Q: The target is the sporulation initiation factor Spo0A C-terminal domain-containing protein from a Clostridiales bacterium, and the binder is a nanobody. Residues are numbered sequentially along each chain, not by an antibody scheme.
Target sequence: MHMRNSYATAVSLGGNTSKCGYSYLASSGEIIVGLGYFPRNELNEKVYKPVAAIYRTKPHLVAREIARAVEEIWEHGDRERLRDVLGHKIIDKPTPAEVMQALANYIAEGERVIM
Starting binder sequence: QVQLVESGGGLVQAGDSLRLSCAASGRTSNTVFAGWFRQALGKEREFVAVIMLLAGAPYYTDSVKGRFTISRDNAKNTVYLQMNSLKPEDTAVYYCARGSYFDFDDGRFGESFSYWGQGTQVTVSS

Predicted complex (target, then binder):
């Protein structure tokens, strides 16, 4: 079976990768791969709660730290790598949702499209 | 499509350790969680541990925290359960499972798992 490493991918985006949001971001991508679709209106229930349970924290803190990681990637990360993971040219700072969805698709490496 | 085979069970005494293995074969691309469950004679199957296969993040039921460790070797497509300080109440058939989602909210962890092994007996005598 062929899937990319979730944590290695998240860390490869650069910035201060010691922030816990990188682990949360990686786990969120992996959970979304498992779901098989992007849970646009169910992020708290389908993504943040499971991640929070795994890392023994609260769903709102998971969401906040993911957002902080996306900001860190944007300000101090590798823009070319971010473009590769997103799969398109970057015009504006991506939202946390956009990064999570792109990460899930990148991790799955064409096994299926996560919409 | 995914086949799971447990090994490593046996008869041991209280305080001993055992290591269970779960080798997976077939298409595992949609299975992002792997877990261990157990069923004692006359009881319902209960959750023991789960791990996110790529991230490596583990989660345990309270009764095994600090004594059991779940781990994985992705190169071998194998998940392990290291069981230390075993107690007679750990006696059960242990099953490995793989799934695409894990619902932490309602305690019905097994409903998230689509693939199950055949089980391996662990017996801990006093």
């Amino acid at each position: 079976m062929h899937m990319r490493n979730s944590y290695a991918t998240a860390v490869s985006l650069g910035g201060n990768t010691s922030k816990c949001g990188y682990s949360y971001l990686a786990s969120s991508g992996e959970i979304i791969v498992g779901l098989g679709y992007f849970p646009r209106n169910e992020l708290n229930e389908k993504v943040y709660k499971p991640v929070a349970a795994i890392y023994r924290t609260k769903p709102h803190l998971v969401a906040r730290e993911i957002a902080r990681a996306v900001e860190e990637i944007w300000e101090h990360g590798d823009r070319e790598r971010l473009r590769d993971v997103l799969g398109h040219k970057i015009i504006d700072k991506p939202t946390p949702a956009e990064v999570m969805q792109a990460l899930a698709n990148y991790i799955a490496e064409g096994e299926r499209v996560i919409m | 499509q995914v086949q799971l085979v447990e090994s490593g069970g046996g008869l041991v005494q209280a305080g001993d350790s055992l290591r269970l293995s779960c080798a997976a074969s077939g298409r595992t691309s949609n299975t992002v969680f792997a877990g261990w469950f157990r069923q004692a004679l006359g009881k319902e199957r209960e959750f023991v541990a789960v791990i996110m296969l790529l991230a490596g993040a583990p989660y345990y039921t309270d009764s095994v925290k600090g004594r059991f460790t779940i781990s994985r070797d992705n190169a071998k497509n194998t998940v392990y359960l290291q069981m230390n300080s075993l107690k007679p109440e750990d006696t059960a058939v242990y099953y490995c499972a793989r799934g695409s989602y894990f619902d932490f909210d309602d305690g019905r962890f097994g409903e998230s798992f689509s693939y199950w092994g055949q089980g391996t007996q662990v017996t801990v005598s006093s």
The structures and binding outcomes discussed here are all computed, the outcomes being scored from predicted complexes; none is a measurement. The first step combines S29D and N30G in CDR1 with L54E in CDR2. How does it compare with the start?

A: Computed binding goes down plainly, and the start remains the incumbent. Neither version has a reliably predicted placement on the target, so contacts cannot explain the drop. The substitutions add two acids and remove a nonpolar side chain, but their separate effects are unknown.

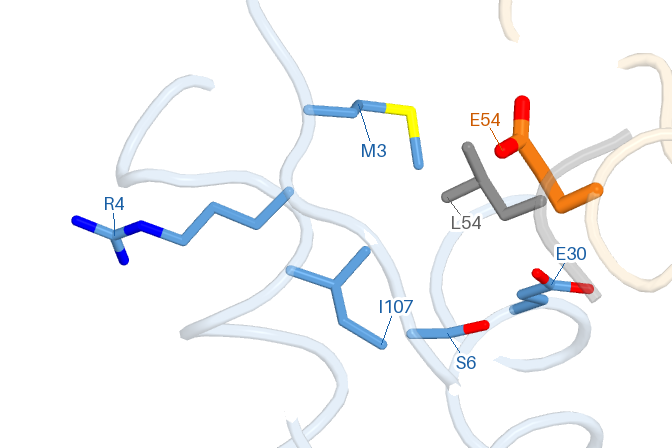
Close-up of L54E, with the old side chain gray, the new one orange and target residues, including M3, R4 and E30, blue. These views use one predicted model apiece and draw its polar contacts as dashes; the discussion ignores those that don't recur across predictions.

Q: The next step is V32W alone, in CDR1. What does exchanging a small nonpolar side chain for a large aromatic one do?

A: It is predicted to be damaging, by a plain margin, so V32 stays. The incumbent still lacks a dependable pose, and so does the variant. Tryptophan's bulk may be hard to accommodate here, but no contact is available to confirm that.

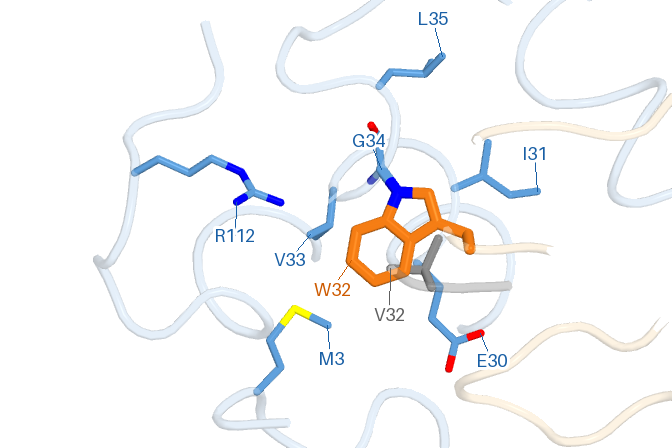
Close-up of V32W, with target residues including E30, V33 and G34.

Q: L54G removes nearly the whole side chain at a CDR2 position. How does it fare by itself?

A: It is predicted to be tolerated: computed binding is about level with the incumbent, which is kept. With no trustworthy pose on either side, this says little about what L54 does at an interface.

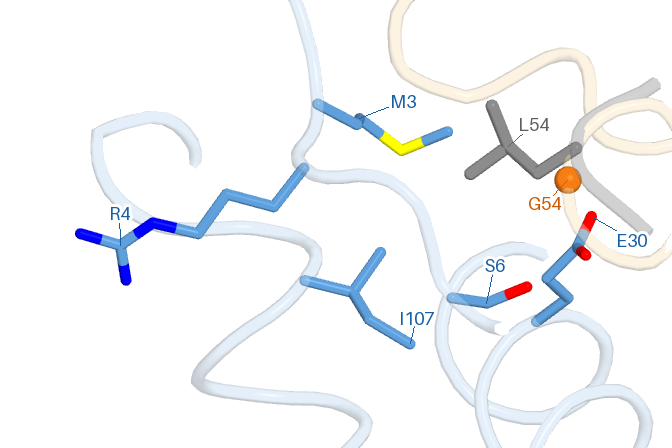
Close-up of L54G, with target residues including M3, R4 and E30.

Q: M52L, also in CDR2, swaps one nonpolar side chain for another. What follows?

A: The modelled interface improves greatly, and M52L is carried forward. M52 had no reliable placement, whereas L52 is confidently modelled against the target's S27, E30, I31 and I54. Leucine is more compact and less flexible than methionine, which may suit this largely nonpolar patch, though that is an inference.

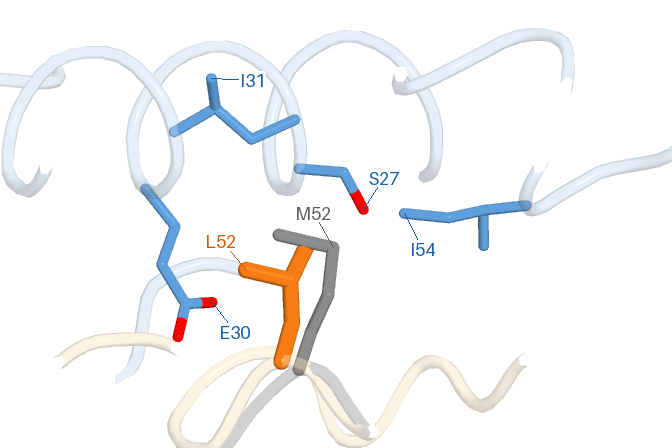
Close-up of M52L, with the target's S27, E30, I31 and I54.

Q: At that same position, L52K puts a long, positively charged side chain where the incumbent has leucine. Does the target accept it?

A: Computed binding goes down sharply, and L52 is retained. The leucine's contacts with S27, E30, I31 and I54 no longer have a dependable model. Although E30 is acidic, lysine's charge probably sits poorly beside I31 and I54.

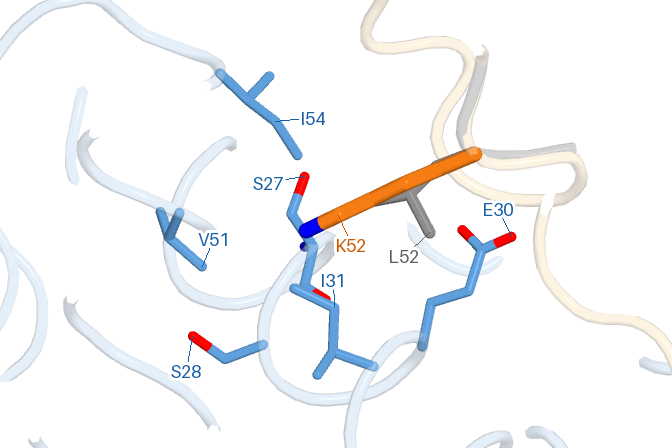
Close-up of L52K, laid onto the earlier design's pose, with target residues including S27, E30, I31 and I54.

Q: V32K makes a similar change in CDR1. In the incumbent, V32 now lies against the target's E30, V33 and G34. What happens?

A: It is predicted to be strongly damaging, and V32 stays. The confident placement disappears. Valine is small and nonpolar, as suits V33 and G34; lysine is longer and charged, so nearby E30 may not repay the cost of placing it there. The earlier loss with V32W also fits a preference for a small side chain.

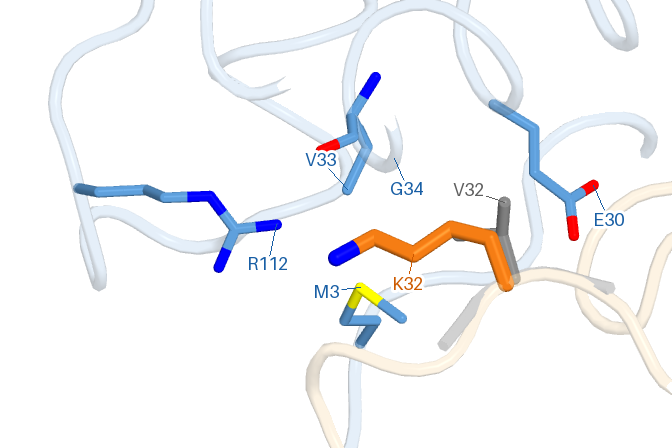
Close-up of V32K, laid onto the earlier design's pose, with target residues including E30, V33 and G34.

Q: E111S, late in CDR3, removes a negative charge from the binder. Does it matter?

A: Computed binding barely moves, and the incumbent keeps E111. Neither the glutamate nor the serine has a steady contact with the target, so a neutral result is unsurprising.

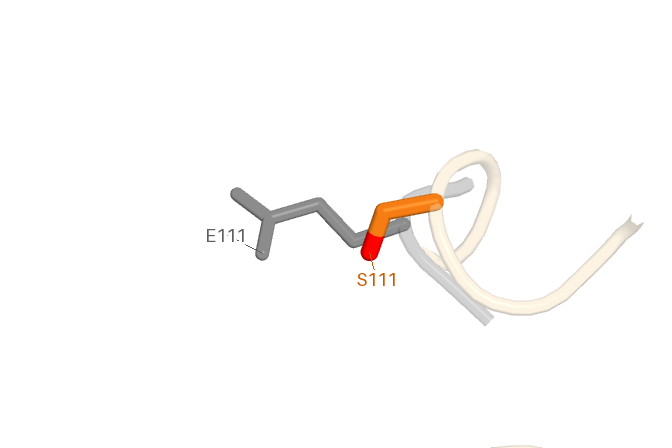
Close-up of E111S, with no target residue near enough to be drawn.

Q: The next step joins L52M and L54G in CDR2 with G110D in CDR3. L52M restores the starting residue. How does the set compare?

A: The modelled interface deteriorates greatly, and the whole set is dropped. M52 touches the same four target residues as L52, so the contacts do not show why it should be poorer, yet undoing M52L could itself account for a large loss. At 54, glycine gives up leucine's contact with M3 and E30 and the backbone hydrogen bond to N5, keeping the one to E30. Position 110 has no steady target contact before or after. The shares of blame cannot be separated.

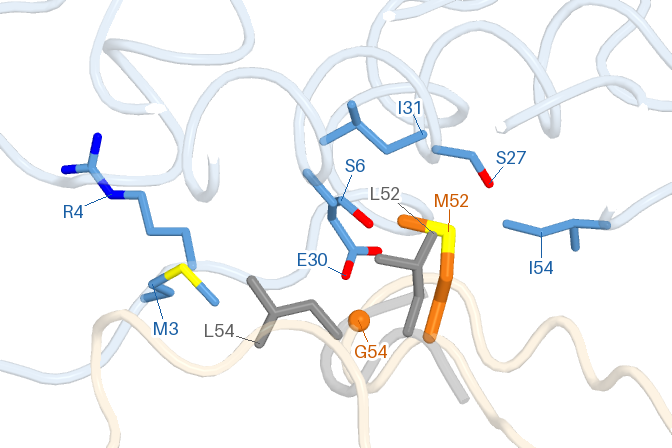
Close-up of L52M and L54G, with target residues including M3, S27, E30, I31 and I54.

Q: Three CDR2 substitutions come together next: L52Q, L54M and Y59F. In the incumbent, Y59 rests against the target's A53 and I54. What is the result?

A: Computed binding falls heavily, and none of the three is kept. All three positions lose their reliable placement. Glutamine is polar where L52 meets I31 and I54, which is a plausible problem and agrees with the lysine result. What L54M and Y59F contribute is not isolated.

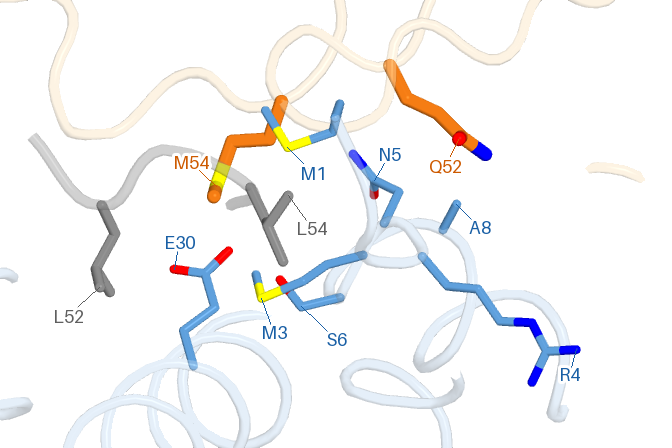
Close-up of L54M and L52Q, with target residues including M3, N5 and E30.

Q: What about L53F and Y59L in CDR2 together with F104I in CDR3?

A: This set is predicted to be very damaging, so the incumbent stands. F53 retains the backbone hydrogen bond to E30 that L53 makes. The contacts shrink elsewhere: L59 makes only marginal contact with A53, I104 keeps A53 but loses P50 and I54, and L52 loses I54. Replacing two aromatic rings with smaller side chains probably leaves this patch less well covered, though the combination hides each one's share.

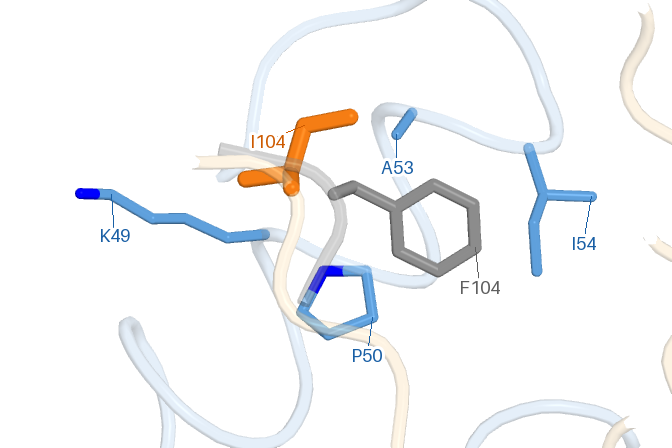
Close-up of F104I, with target residues including P50, A53 and I54.

Q: S29D in CDR1, Y59E in CDR2 and F104H in CDR3 bring in two acids and a more polar ring. In the incumbent, S29 hydrogen-bonds to the target's E111. How does the step turn out?

A: The modelled interface deteriorates severely, and the set is rejected. None of the three new residues has a dependable placement. An acid at 29 would probably repel the target's E111, while E59 and H104 put polarity against A53 and I54, where aromatic rings had been. Which substitution does most harm is unknown.

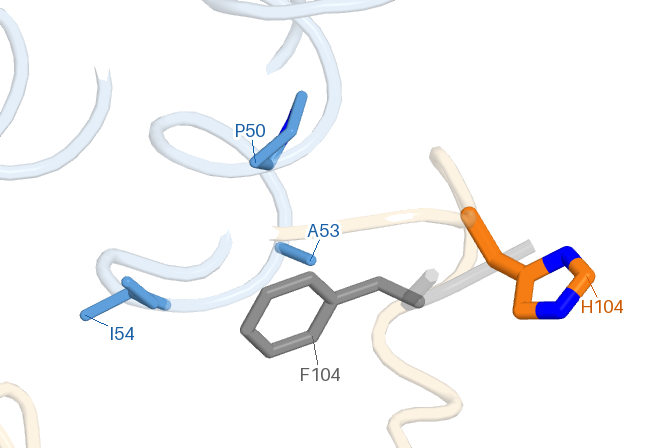
Close-up of F104H, laid onto the earlier design's pose, with the target's P50, A53 and I54.

Q: The next combination is L53W in CDR2 with S100T and S114D in CDR3. Does it change the standing?

A: Yes: computed binding goes up plainly, and all three substitutions are carried forward. W53 makes the same backbone hydrogen bond to E30 as L53, T100 still touches G34 as S100 did, and D114, like S114, has no steady target contact. Nearby, L54 gains contact with N5 while V32 loses V33. These small shifts do not clearly explain the gain, and no single substitution can be credited.

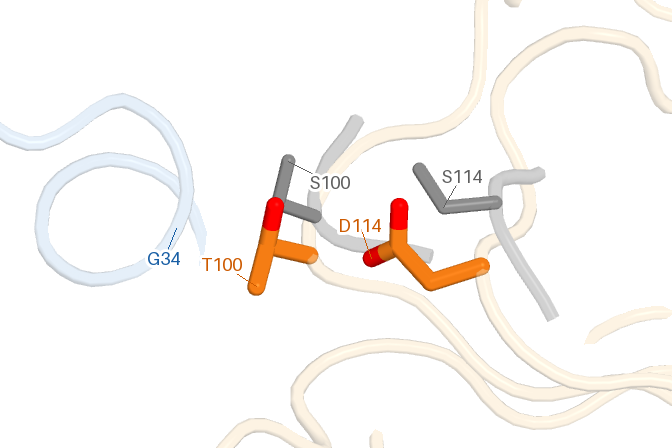
Close-up of S100T and S114D, with the target's G34.

Q: On this new incumbent, V32D in CDR1, L54I in CDR2 and F104L in CDR3 are made together. What is predicted?

A: A large loss, so the incumbent is unchanged. V32 had touched E30 and G34, L54 had met M3, N5 and E30, and F104 had covered P50, A53 and I54; none of the replacements is reliably placed. D32 brings a negative charge near the acidic E30, so repulsion is likely. The effects of L54I and F104L cannot be read from this set.

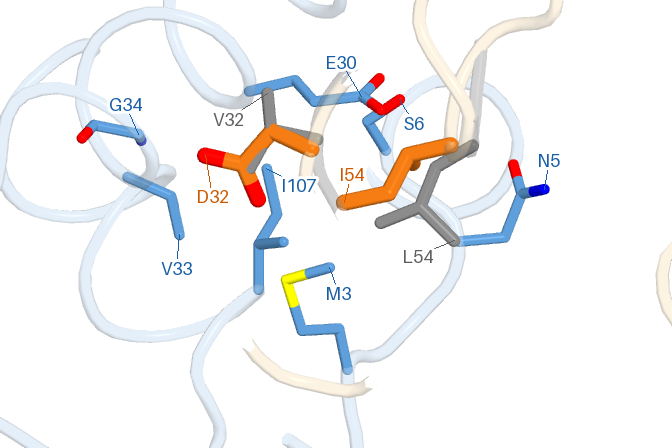
Close-up of L54I and V32D, laid onto the earlier design's pose, with target residues including M3, N5, E30 and G34.

Q: P58F stands alone, near the end of CDR2. P58 only grazes the target's I54. Does a large aromatic ring do more?

A: It is predicted to be highly damaging, and P58 stays. F58 makes no more of I54 than proline did. The losses are at its neighbours: L54 gives up its backbone hydrogen bond to N5 and its side-chain contact there, and A55 loses a backbone hydrogen bond to S6. A57 gains contact with Y55. Proline restrains the backbone, so replacing it may let the loop shift.

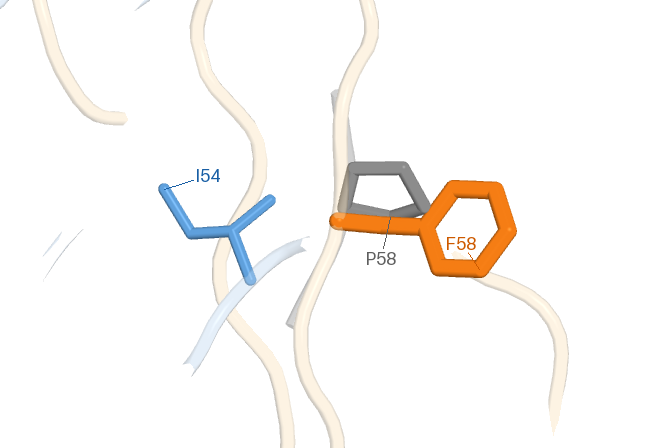
Close-up of P58F, with the target's I54.

Q: S29G trims a CDR1 side chain that, in the current incumbent, rests against the target's M1. How much does that cost?

A: Essentially nothing: it is predicted to be tolerated, with computed binding about the same, and S29 is kept. The contact with M1 vanishes, which suggests that it contributes little.

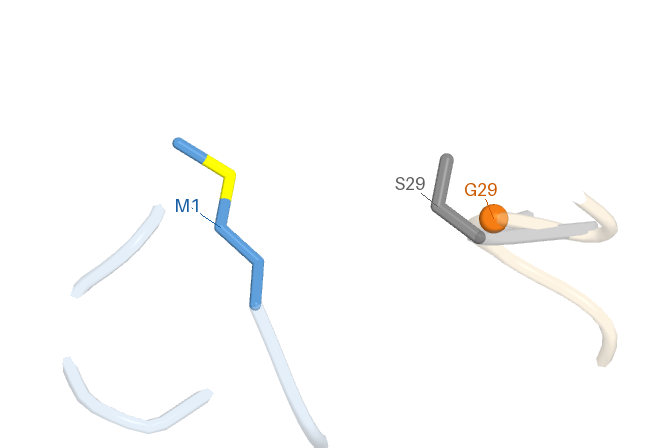
Close-up of S29G, with the target's M1.

Q: Another combination takes S29L and F33S from CDR1 and Y101L from CDR3. F33 touches I31 only lightly, while Y101 lies against L35. What is the outcome?

A: Computed binding drops steeply, and the incumbent remains. No replacement has a trustworthy placement. The step removes two aromatic rings from the binder, a plausible source of the loss, but the three substitutions are not separated.

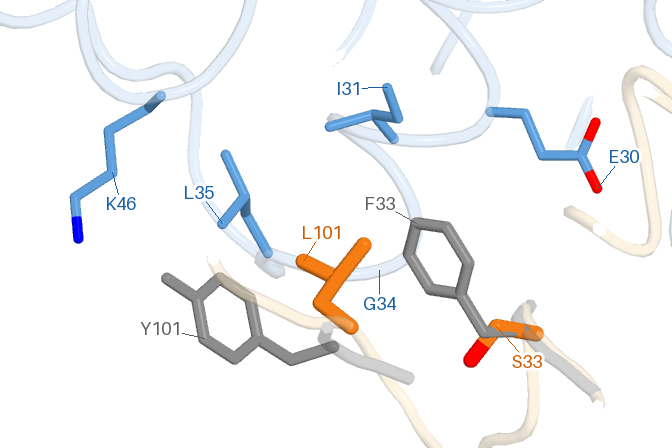
Close-up of Y101L and F33S, laid onto the earlier design's pose, with target residues including I31, G34 and L35.

Q: F104L now appears by itself in CDR3. Is leucine an adequate stand-in for phenylalanine?

A: It is predicted to be strongly damaging, and F104 stays. L104 still meets P50 but loses A53 and I54, and T100 loses G34. New contacts from L54 to R4 and from A57 to Y55 do not make up for this. Leucine is nonpolar too, so the smaller, non-aromatic shape is the likelier fault.

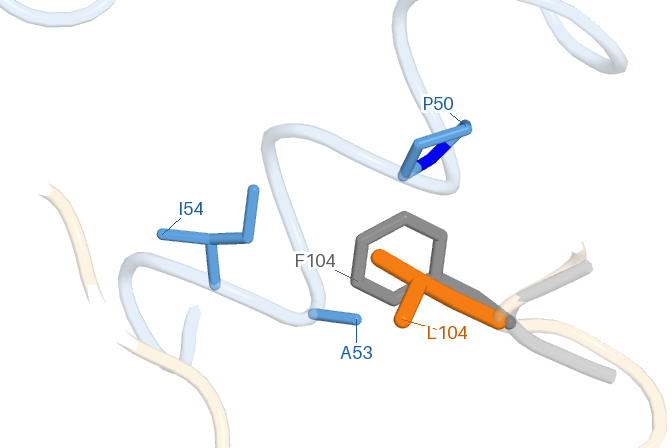
Close-up of F104L, with the target's P50, A53 and I54.

Q: Which design is best overall, and what does it carry?

A: The best is the incumbent from the L53W, S100T and S114D step, which also carries M52L. Its computed binding is far better than the start's, and its predicted interface is confident.
Final binder sequence: QVQLVESGGGLVQAGDSLRLSCAASGRTSNTVFAGWFRQALGKEREFVAVILWLAGAPYYTDSVKGRFTISRDNAKNTVYLQMNSLKPEDTAVYYCARGTYFDFDDGRFGESFDYWGQGTQVTVSS

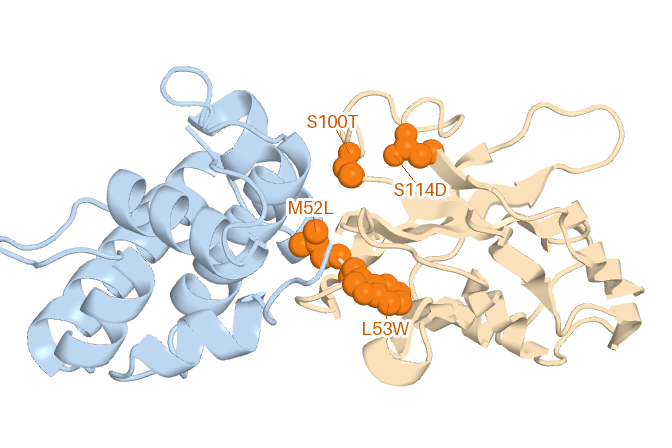
The whole final complex, with the target pale blue, the binder pale orange and the side chains that differ from the start shown as orange spheres.

Q: What, then, does this target want from a binder?

A: The predictions favor a nonpolar CDR2 and CDR3 surface against the target's helices. Position 52 is the clearest case: leucine against S27, E30, I31 and I54, not methionine, and not lysine. Glutamine also fails there, though in company. Position 104 wants phenylalanine over P50, A53 and I54; leucine alone is a large loss. Position 32 favors a small nonpolar residue beside E30 and G34, avoiding bulk and charge.

Y59, beside A53 and I54, and Y101, beside L35, look worth keeping, but their replacements were only seen in combinations. The same doubt covers L54: its contacts with M3, N5 and E30 look useful, yet glycine there was neutral before a reliable pose existed. P58 is best left alone, probably because it helps hold the loop whose backbone, at 53 to 55, hydrogen-bonds to S6, N5 and E30. Tryptophan at 53 and threonine at 100 belong to a favorable set, without individual proof.

Positions 29 and 111 offer some freedom: S29G and E111S are both neutral. An acid at 29 is a poorer bet. Two like-charge pairs remain in the best design, the binder's K65 near the target's R56 and the binder's D105 near the target's E45. Changing them is a reasonable idea, but no prediction here covers it.